# Side-chain changes in a minibinder against the Lamin-C LTD domain

The target was the LTD domain of Lamin-C from Drosophila melanogaster.

Target sequence: SEYSVNAAAKGDLEIIEADVEGRFIKLHNKGTEEINLTGWQLTRIAGDEELAFKFSRGSKVLGGASVTIWSVDAGTAHDPPNNLVMKKKWPVANSMRSVLANADKEDVASYDRVR

Starting minibinder: SEYERVLRKVQDKLAEAKRMYARYGGLSPGIGARLKLLIEMLEELEKAMKKAGPDVPEEEFQDFKDDLEKVEAFIATIKAMIAKALQ

Computed backbone of the complex, before any changes:
């Protein structure tokens, strides 16, 4: 069906893809400086379901690099810094919102898919 | 205590990671880089646990356990890479 995507970011780390099947969410650092993700949180809201992934200590994304957060059943290995596997599956619905919050709990990036 | 048991596990994994780095860190740049990152993650986790101490609130202690679980998954990934490189 038809859909629209609205994405926003306050800094260099963007949500560039949020898989509609819930297999992954992908972040990209468009800047030149490494970003420390310790304590940051990625939350996906799909219908009445909400799931948060908290970045473990030592998580980082180098300038120009991407990090992909894979659902548990996606079949990929947990391989920091660029491929992180979570214990659950990203929820899915016709309209979905993904939000990245920094360690201070401030929302800094979003990715909305509206049917 | 559960705190002491988890801290001991972190310390054991850190020692293991250092031995893996010494023995296998030169197999490829990819394996070396991953082992360096693993050691850094374990050192940061140990430091955070020691700073918090055994009276750490339950929510924060759960974060330490979750971090250790992710470290264990990473170790498994690295071990698979090492095994493949040694074929």

All structures and binding outcomes described here were predicted computationally, and none was measured.

## Helix 3 and the surface from target Ser56 to Asp79

The first trial introduced K70D+A73D into binder helix 3, where Lys70 hydrogen-bonded to the backbone of target Val85 and Ala73 rested against target His78. All told, the variant was predicted to bind more strongly, and it became the running best. Asp70 hydrogen-bonded to target Ser56, while Asp73 kept the His78 contact and formed a salt bridge with target Lys87. Acidic groups plausibly suited the neighbourhood of that lysine, although neither change was tested alone.

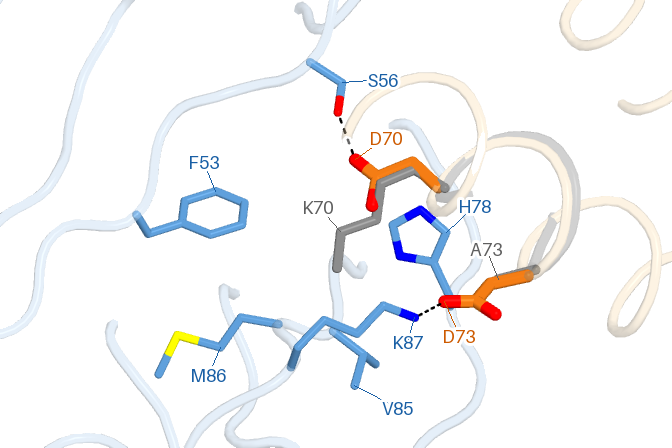
K70D+A73D near target Ser56, His78, Val85 and Lys87, with old side chains gray, new ones orange and target residues blue. Only one of the repeated predictions is pictured each time, with dashes for its possible hydrogen bonds; the text goes by what most predictions agree on, which may be fewer bonds.

F64W+T77L replaced binder Phe64, which lay against target Arg57, and Thr77, which touched target Asp79 and hydrogen-bonded to the backbone of target His78. The variant's predicted affinity sank below the running best. Trp64 only grazed Arg57, and Leu77 retained the Asp79 contact without the hydrogen bond. Either loss could have been responsible.

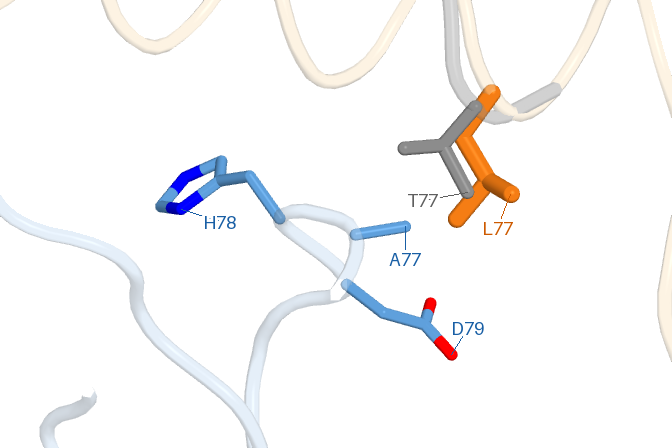
T77L beside target Ala77, His78 and Asp79.

E44Y+D70L altered binder Glu44, at the fringe of target Arg57 and Gly58, and Asp70, the partner of target Ser56. The main finding was a weaker modelled interaction. Tyr44 met target Thr38 and Arg57, while Leu70 exchanged Ser56 for target His78. Leucine may have been too bulky for this polar site, although the tyrosine could also have contributed.

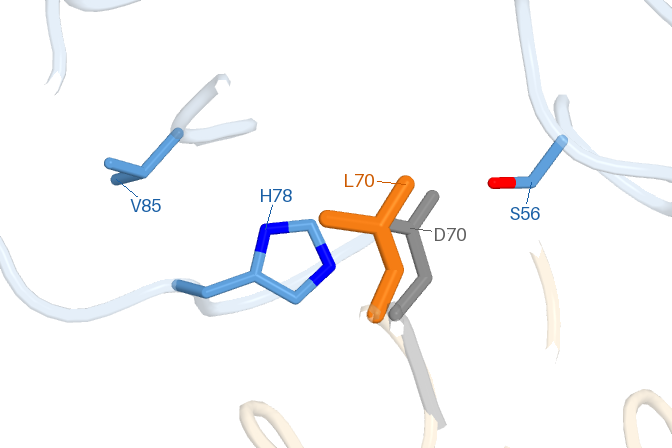
D70L among target Ser56, His78 and Val85.

## Target Arg57 and the binder's periphery

D12E+V71D changed two binder residues with no persistent target contact. All told, the variant was predicted to bind much like the running best and was not retained. Asp71 formed a salt bridge with target Arg57, and Glu12 stayed out of contact. Losses elsewhere, including the bridge from binder Asp63 to target Lys54, may have offset the gain.

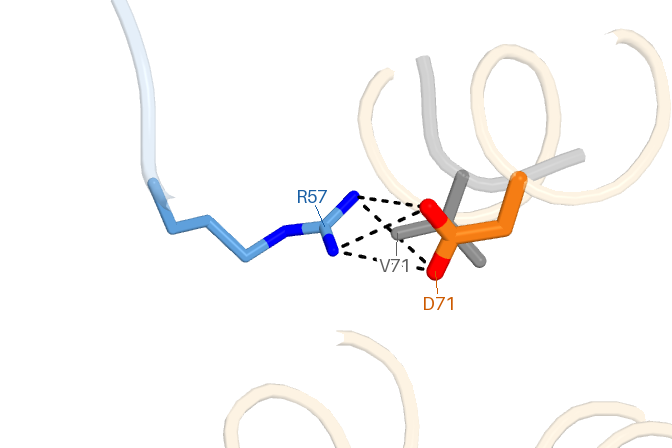
V71D beside target Arg57.

A48E lengthened a helix 2 side chain that sat against target Arg57. The variant's computed affinity stayed about level, so the alanine was kept. Glu48 touched the same arginine without forming a salt bridge, which may explain why the complementary charge brought no benefit.

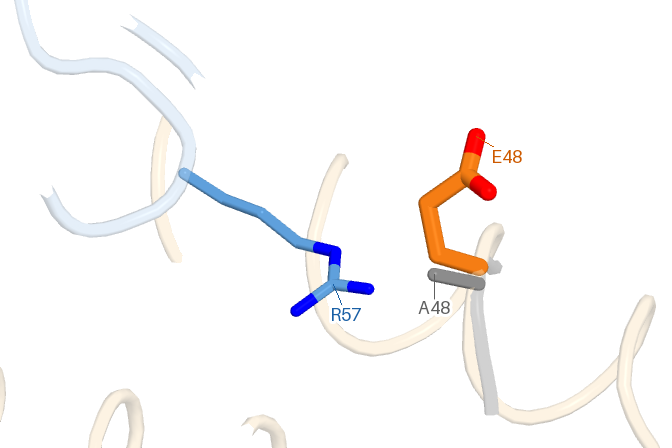
A48E beside target Arg57.

S1N+Q11E altered the binder's N-terminus and helix 1, at positions lacking any steady partner on the target. The pair left the predicted interaction essentially alone and was set aside. Neither new residue engaged the target, consistent with both lying outside the interface.

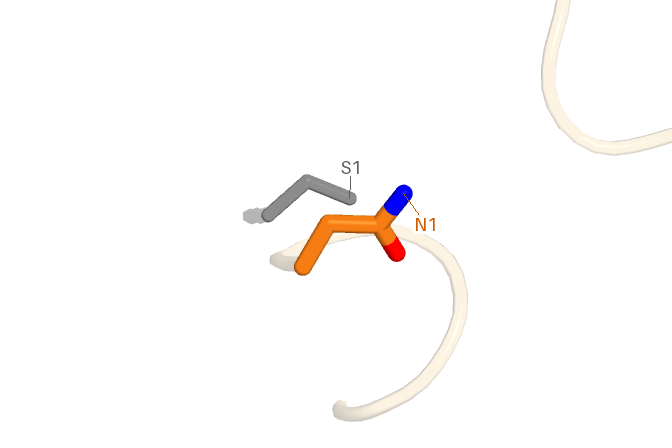
S1N, with no target residue near enough to be drawn.

## The target surface from His78 to Lys87

R34I+F74M replaced binder Arg34, salt-bridged to target Asp79, and Phe74, which covered target Asp79 and Pro80. All told, the variant was predicted to bind far more weakly. The binder could not be placed reliably, so its new contacts were unknown. The charge pair, the aromatic packing or both had probably anchored it to this loop.

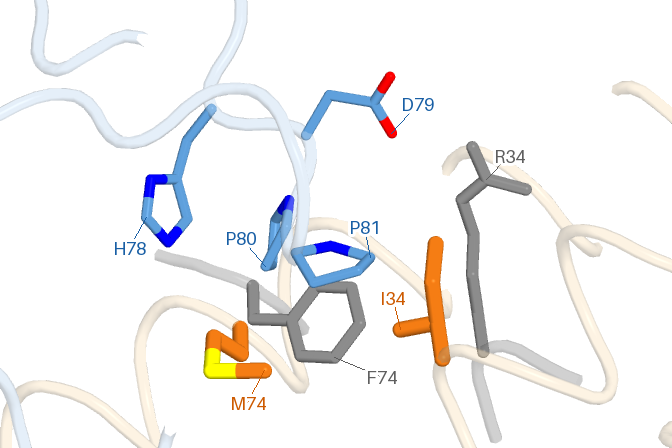
R34I+F74M near target His78, Asp79, Pro80 and Pro81.

E44W+T77M changed binder Glu44, which skimmed target Arg57 and Gly58, and Thr77, which engaged target Asp79 and the His78 backbone. The variant's expected affinity fell far below the running best. Trp44 lay on target Gly58, and Met77 touched Asp79 but lost the backbone hydrogen bond. Removing the threonine hydroxyl was a likely cost, perhaps compounded by the bulk of tryptophan.

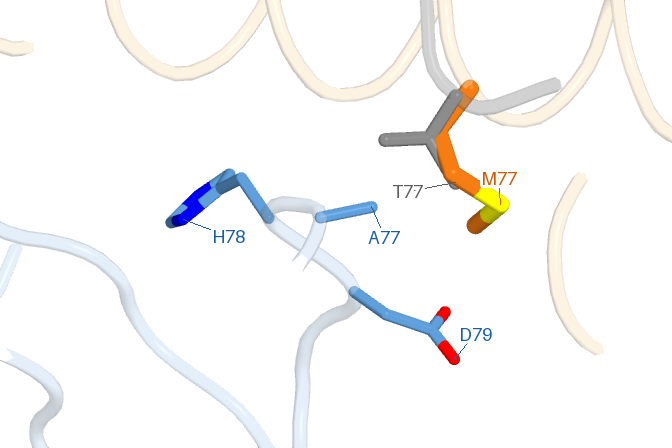
T77M beside target Ala77, His78 and Asp79.

E44N+E69W altered the same loosely engaged Glu44 together with binder Glu69, which leaned on target Lys87. The central result was a weakened interaction in the model. Asn44 had no lasting contact, Trp69 still touched Lys87, and binder Asp67 and Asp70 lost their packing against target Ser56. Removing two acids from a face opposite basic target residues may have reduced electrostatic attraction.

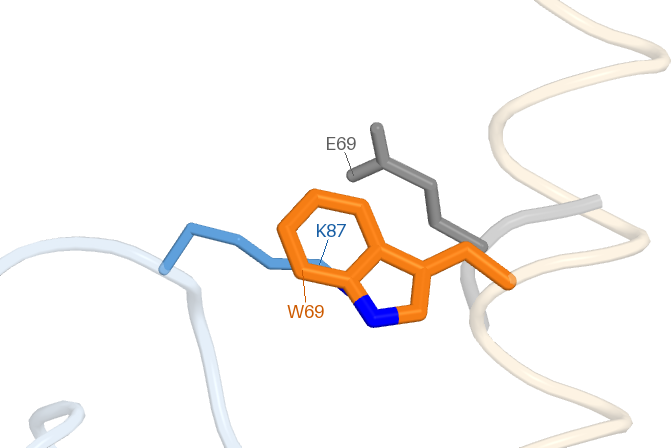
E69W beside target Lys87.

## The polar face of helix 3

D70A removed the binder carboxylate that hydrogen-bonded to target Ser56. All told, the variant was predicted to bind more strongly, and it became the running best, carrying Ala70 and Asp73. Ala70 only brushed target Ser56 and His78, while binder Met41 gained contact with target Pro80. The aspartate's hydrogen bond may not have repaid the cost of stripping water from its charge, or a smaller side chain may have let the helices settle better.

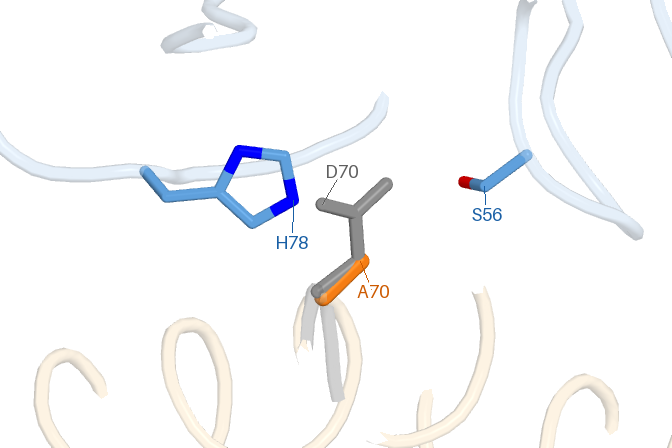
D70A near target Ser56 and His78.

E69D+T77N shortened binder Glu69, which packed and salt-bridged with target Lys87, and replaced Thr77, then touching target Ala77 and Asp79 and bonded to the His78 backbone. The variant's predicted affinity dropped below the running best. Asp69 kept the bridge but not the packing. Asn77 preserved the backbone bond and traded packing against Asp79 for a hydrogen bond to it. Polar bonds alone thus seemed insufficient without a close fit.

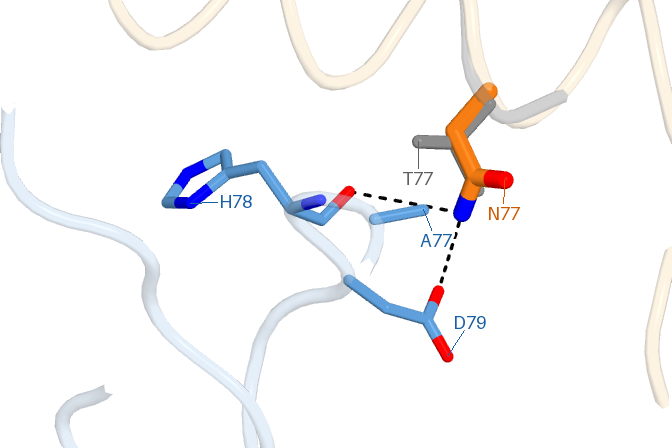
T77N beside target Ala77, His78 and Asp79.

R34K+D67L changed binder Arg34, paired with target Asp79, and Asp67, which touched target Ser56 and held target Arg57 through packing, a salt bridge and a backbone hydrogen bond. The essential point was that the predicted interaction weakened greatly. No dependable bound arrangement emerged. Leucine could not reproduce the aspartate's polar bonds, and lysine lacked arginine's reach and geometry, so either change might have removed an anchor.

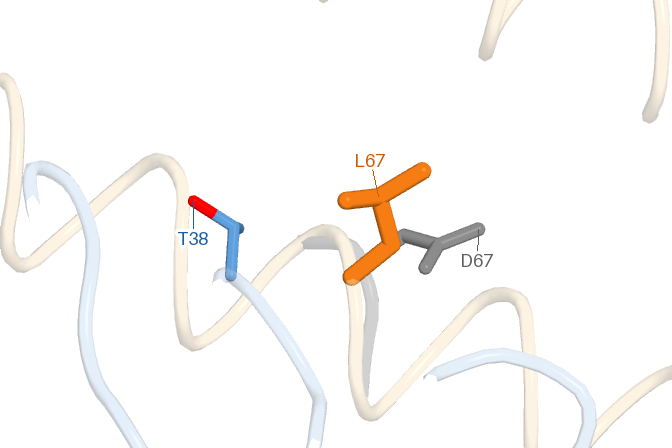
D67L near target Thr38, with the old binder superimposed on the new pose.

## Helices 2 and 3 opposite target Gly58 and Pro80

M41N+D73Q replaced binder Met41, lying against target Gly58 and Pro80, and Asp73, which touched target His78 and bridged to target Lys87. All told, the variant was predicted to bind about as before and was not adopted. Asn41 scarcely reached target Arg57 and Gly58, while Gln73 kept only the His78 contact. Neither the methionine's packing nor this salt bridge appeared essential.

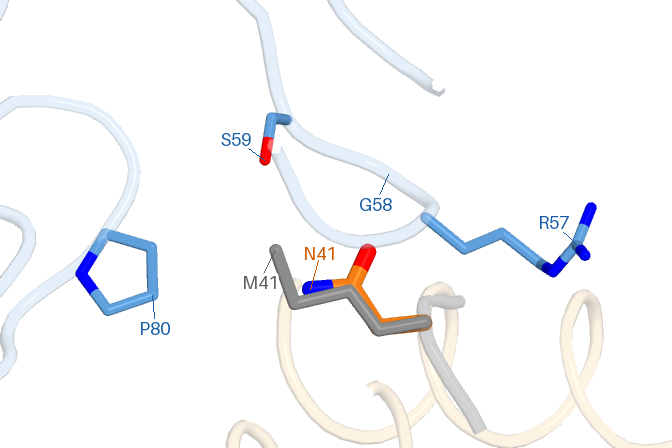
M41N near target Arg57, Gly58, Ser59 and Pro80.

F64Y added a hydroxyl to binder Phe64, by then in marginal contact with target Arg57. The variant's modelled affinity remained roughly level, and the running best stood. Tyr64 and binder Leu45 both packed against Arg57, but these added contacts did not explain the unchanged outcome.

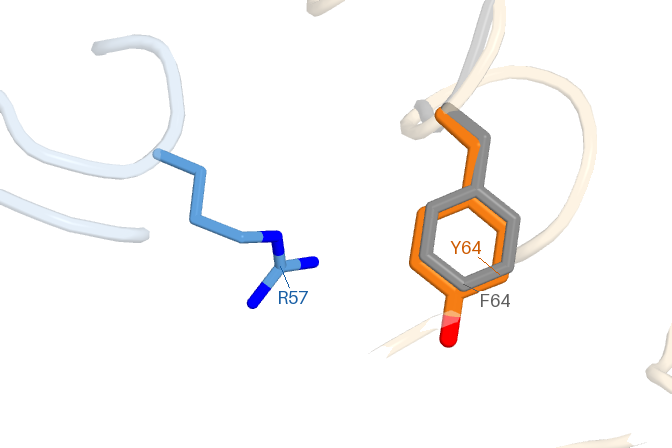
F64Y beside target Arg57.

A70Y+T77M enlarged binder Ala70, lightly touching target Ser56 and His78, and replaced Thr77 at target Ala77, His78 and Asp79. The chief effect was a weaker computed interaction. Tyr70 spread across target Phe53, His78, Met86 and Lys87, whereas Met77 again lacked the backbone hydrogen bond. The broader aromatic contact may have failed to compensate, or may itself have crowded the interface.

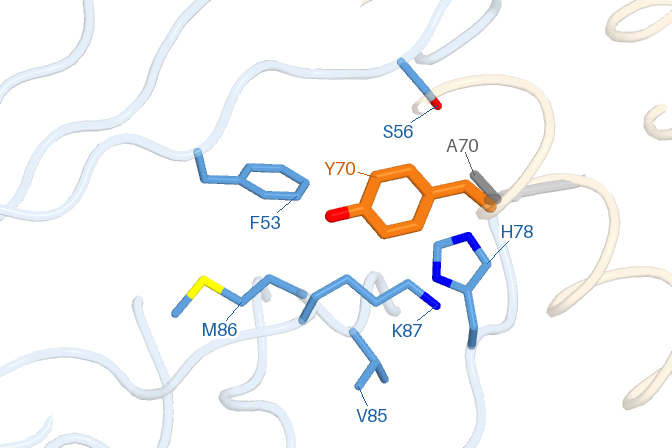
A70Y among target Phe53, His78, Met86 and Lys87.

M41S+L68F changed binder Met41, against target Gly58 and Pro80, and Leu68, which had no regular target contact. All told, predicted binding was about the same, and neither change was kept. Neither Ser41 nor Phe68 engaged the target steadily, again suggesting that position 41 contributed little.

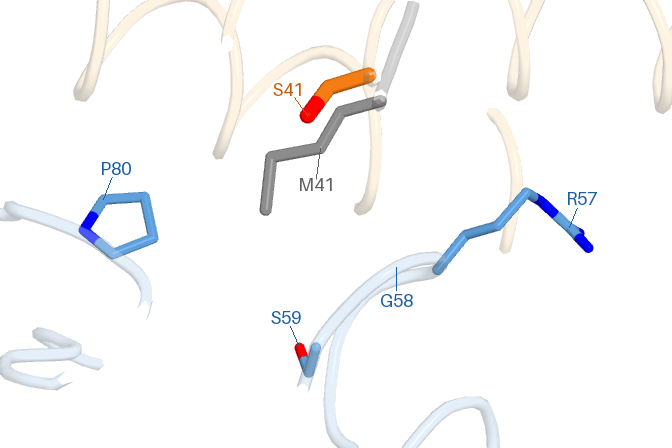
M41S near target Arg57, Gly58, Ser59 and Pro80.

L37Y+P57A replaced binder Leu37, resting on target Pro80, and Pro57, a binder loop residue without a stable target contact. The variant's predicted affinity rose slightly above the running best, and both changes were retained. Tyr37 lay against target Lys60, Pro80 and Pro81 and hydrogen-bonded to the backbone of target Gly58, while binder Met41 lost its Pro80 contact. Because binder Ala57 stayed out of contact, the tyrosine was the likelier cause, its ring suiting the prolines, although it was not tested separately.

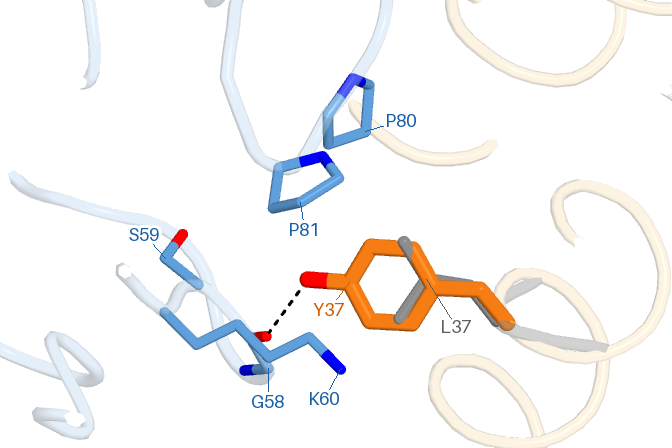
L37Y near target Gly58, Lys60, Pro80 and Pro81.

## The interface as a whole

The best design overall carried L37Y+P57A+K70A+A73D. It was predicted to bind far more strongly than the starting design, with a confidently modelled interface.

Final sequence: SEYERVLRKVQDKLAEAKRMYARYGGLSPGIGARLKYLIEMLEELEKAMKKAGPDVAEEEFQDFKDDLEAVEDFIATIKAMIAKALQ

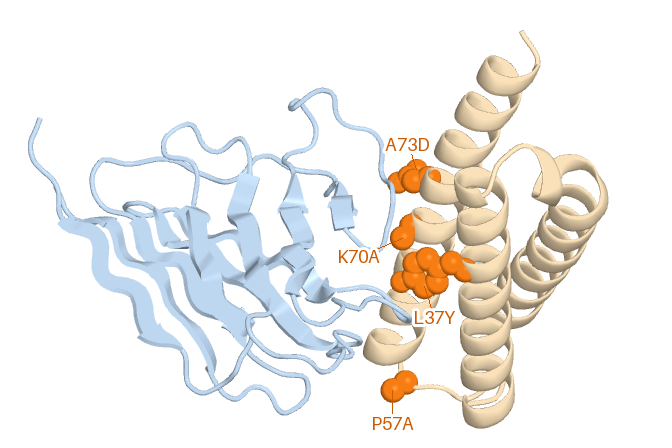
The final complex, with the target pale blue, the binder pale orange and side chains differing from the start as orange spheres.

The predictions favored a binder that gripped the target loops around Arg57 and Asp79. Binder Asp67 supplied a carboxylate to the former, while Arg34 supplied a positive charge, Phe74 an aromatic surface and Thr77 a compact hydrogen-bonding side chain to the latter. Every variant altering one of these residues had weaker predicted binding, although each carried two changes.

Around these apparent anchors, the predictions favored a small residue at binder position 70 and, more tentatively, tyrosine at 37 and glutamate at 69. Binder Asp63 and Asp73 complemented target Lys54 and Lys87, though their bridges seemed dispensable, and binder positions 41 and 48 tolerated polar replacements. The changes to avoid, on this computed evidence, were replacing the anchors, adding bulk at binder positions 44 or 70, and giving up a backbone hydrogen bond for a larger hydrophobic side chain.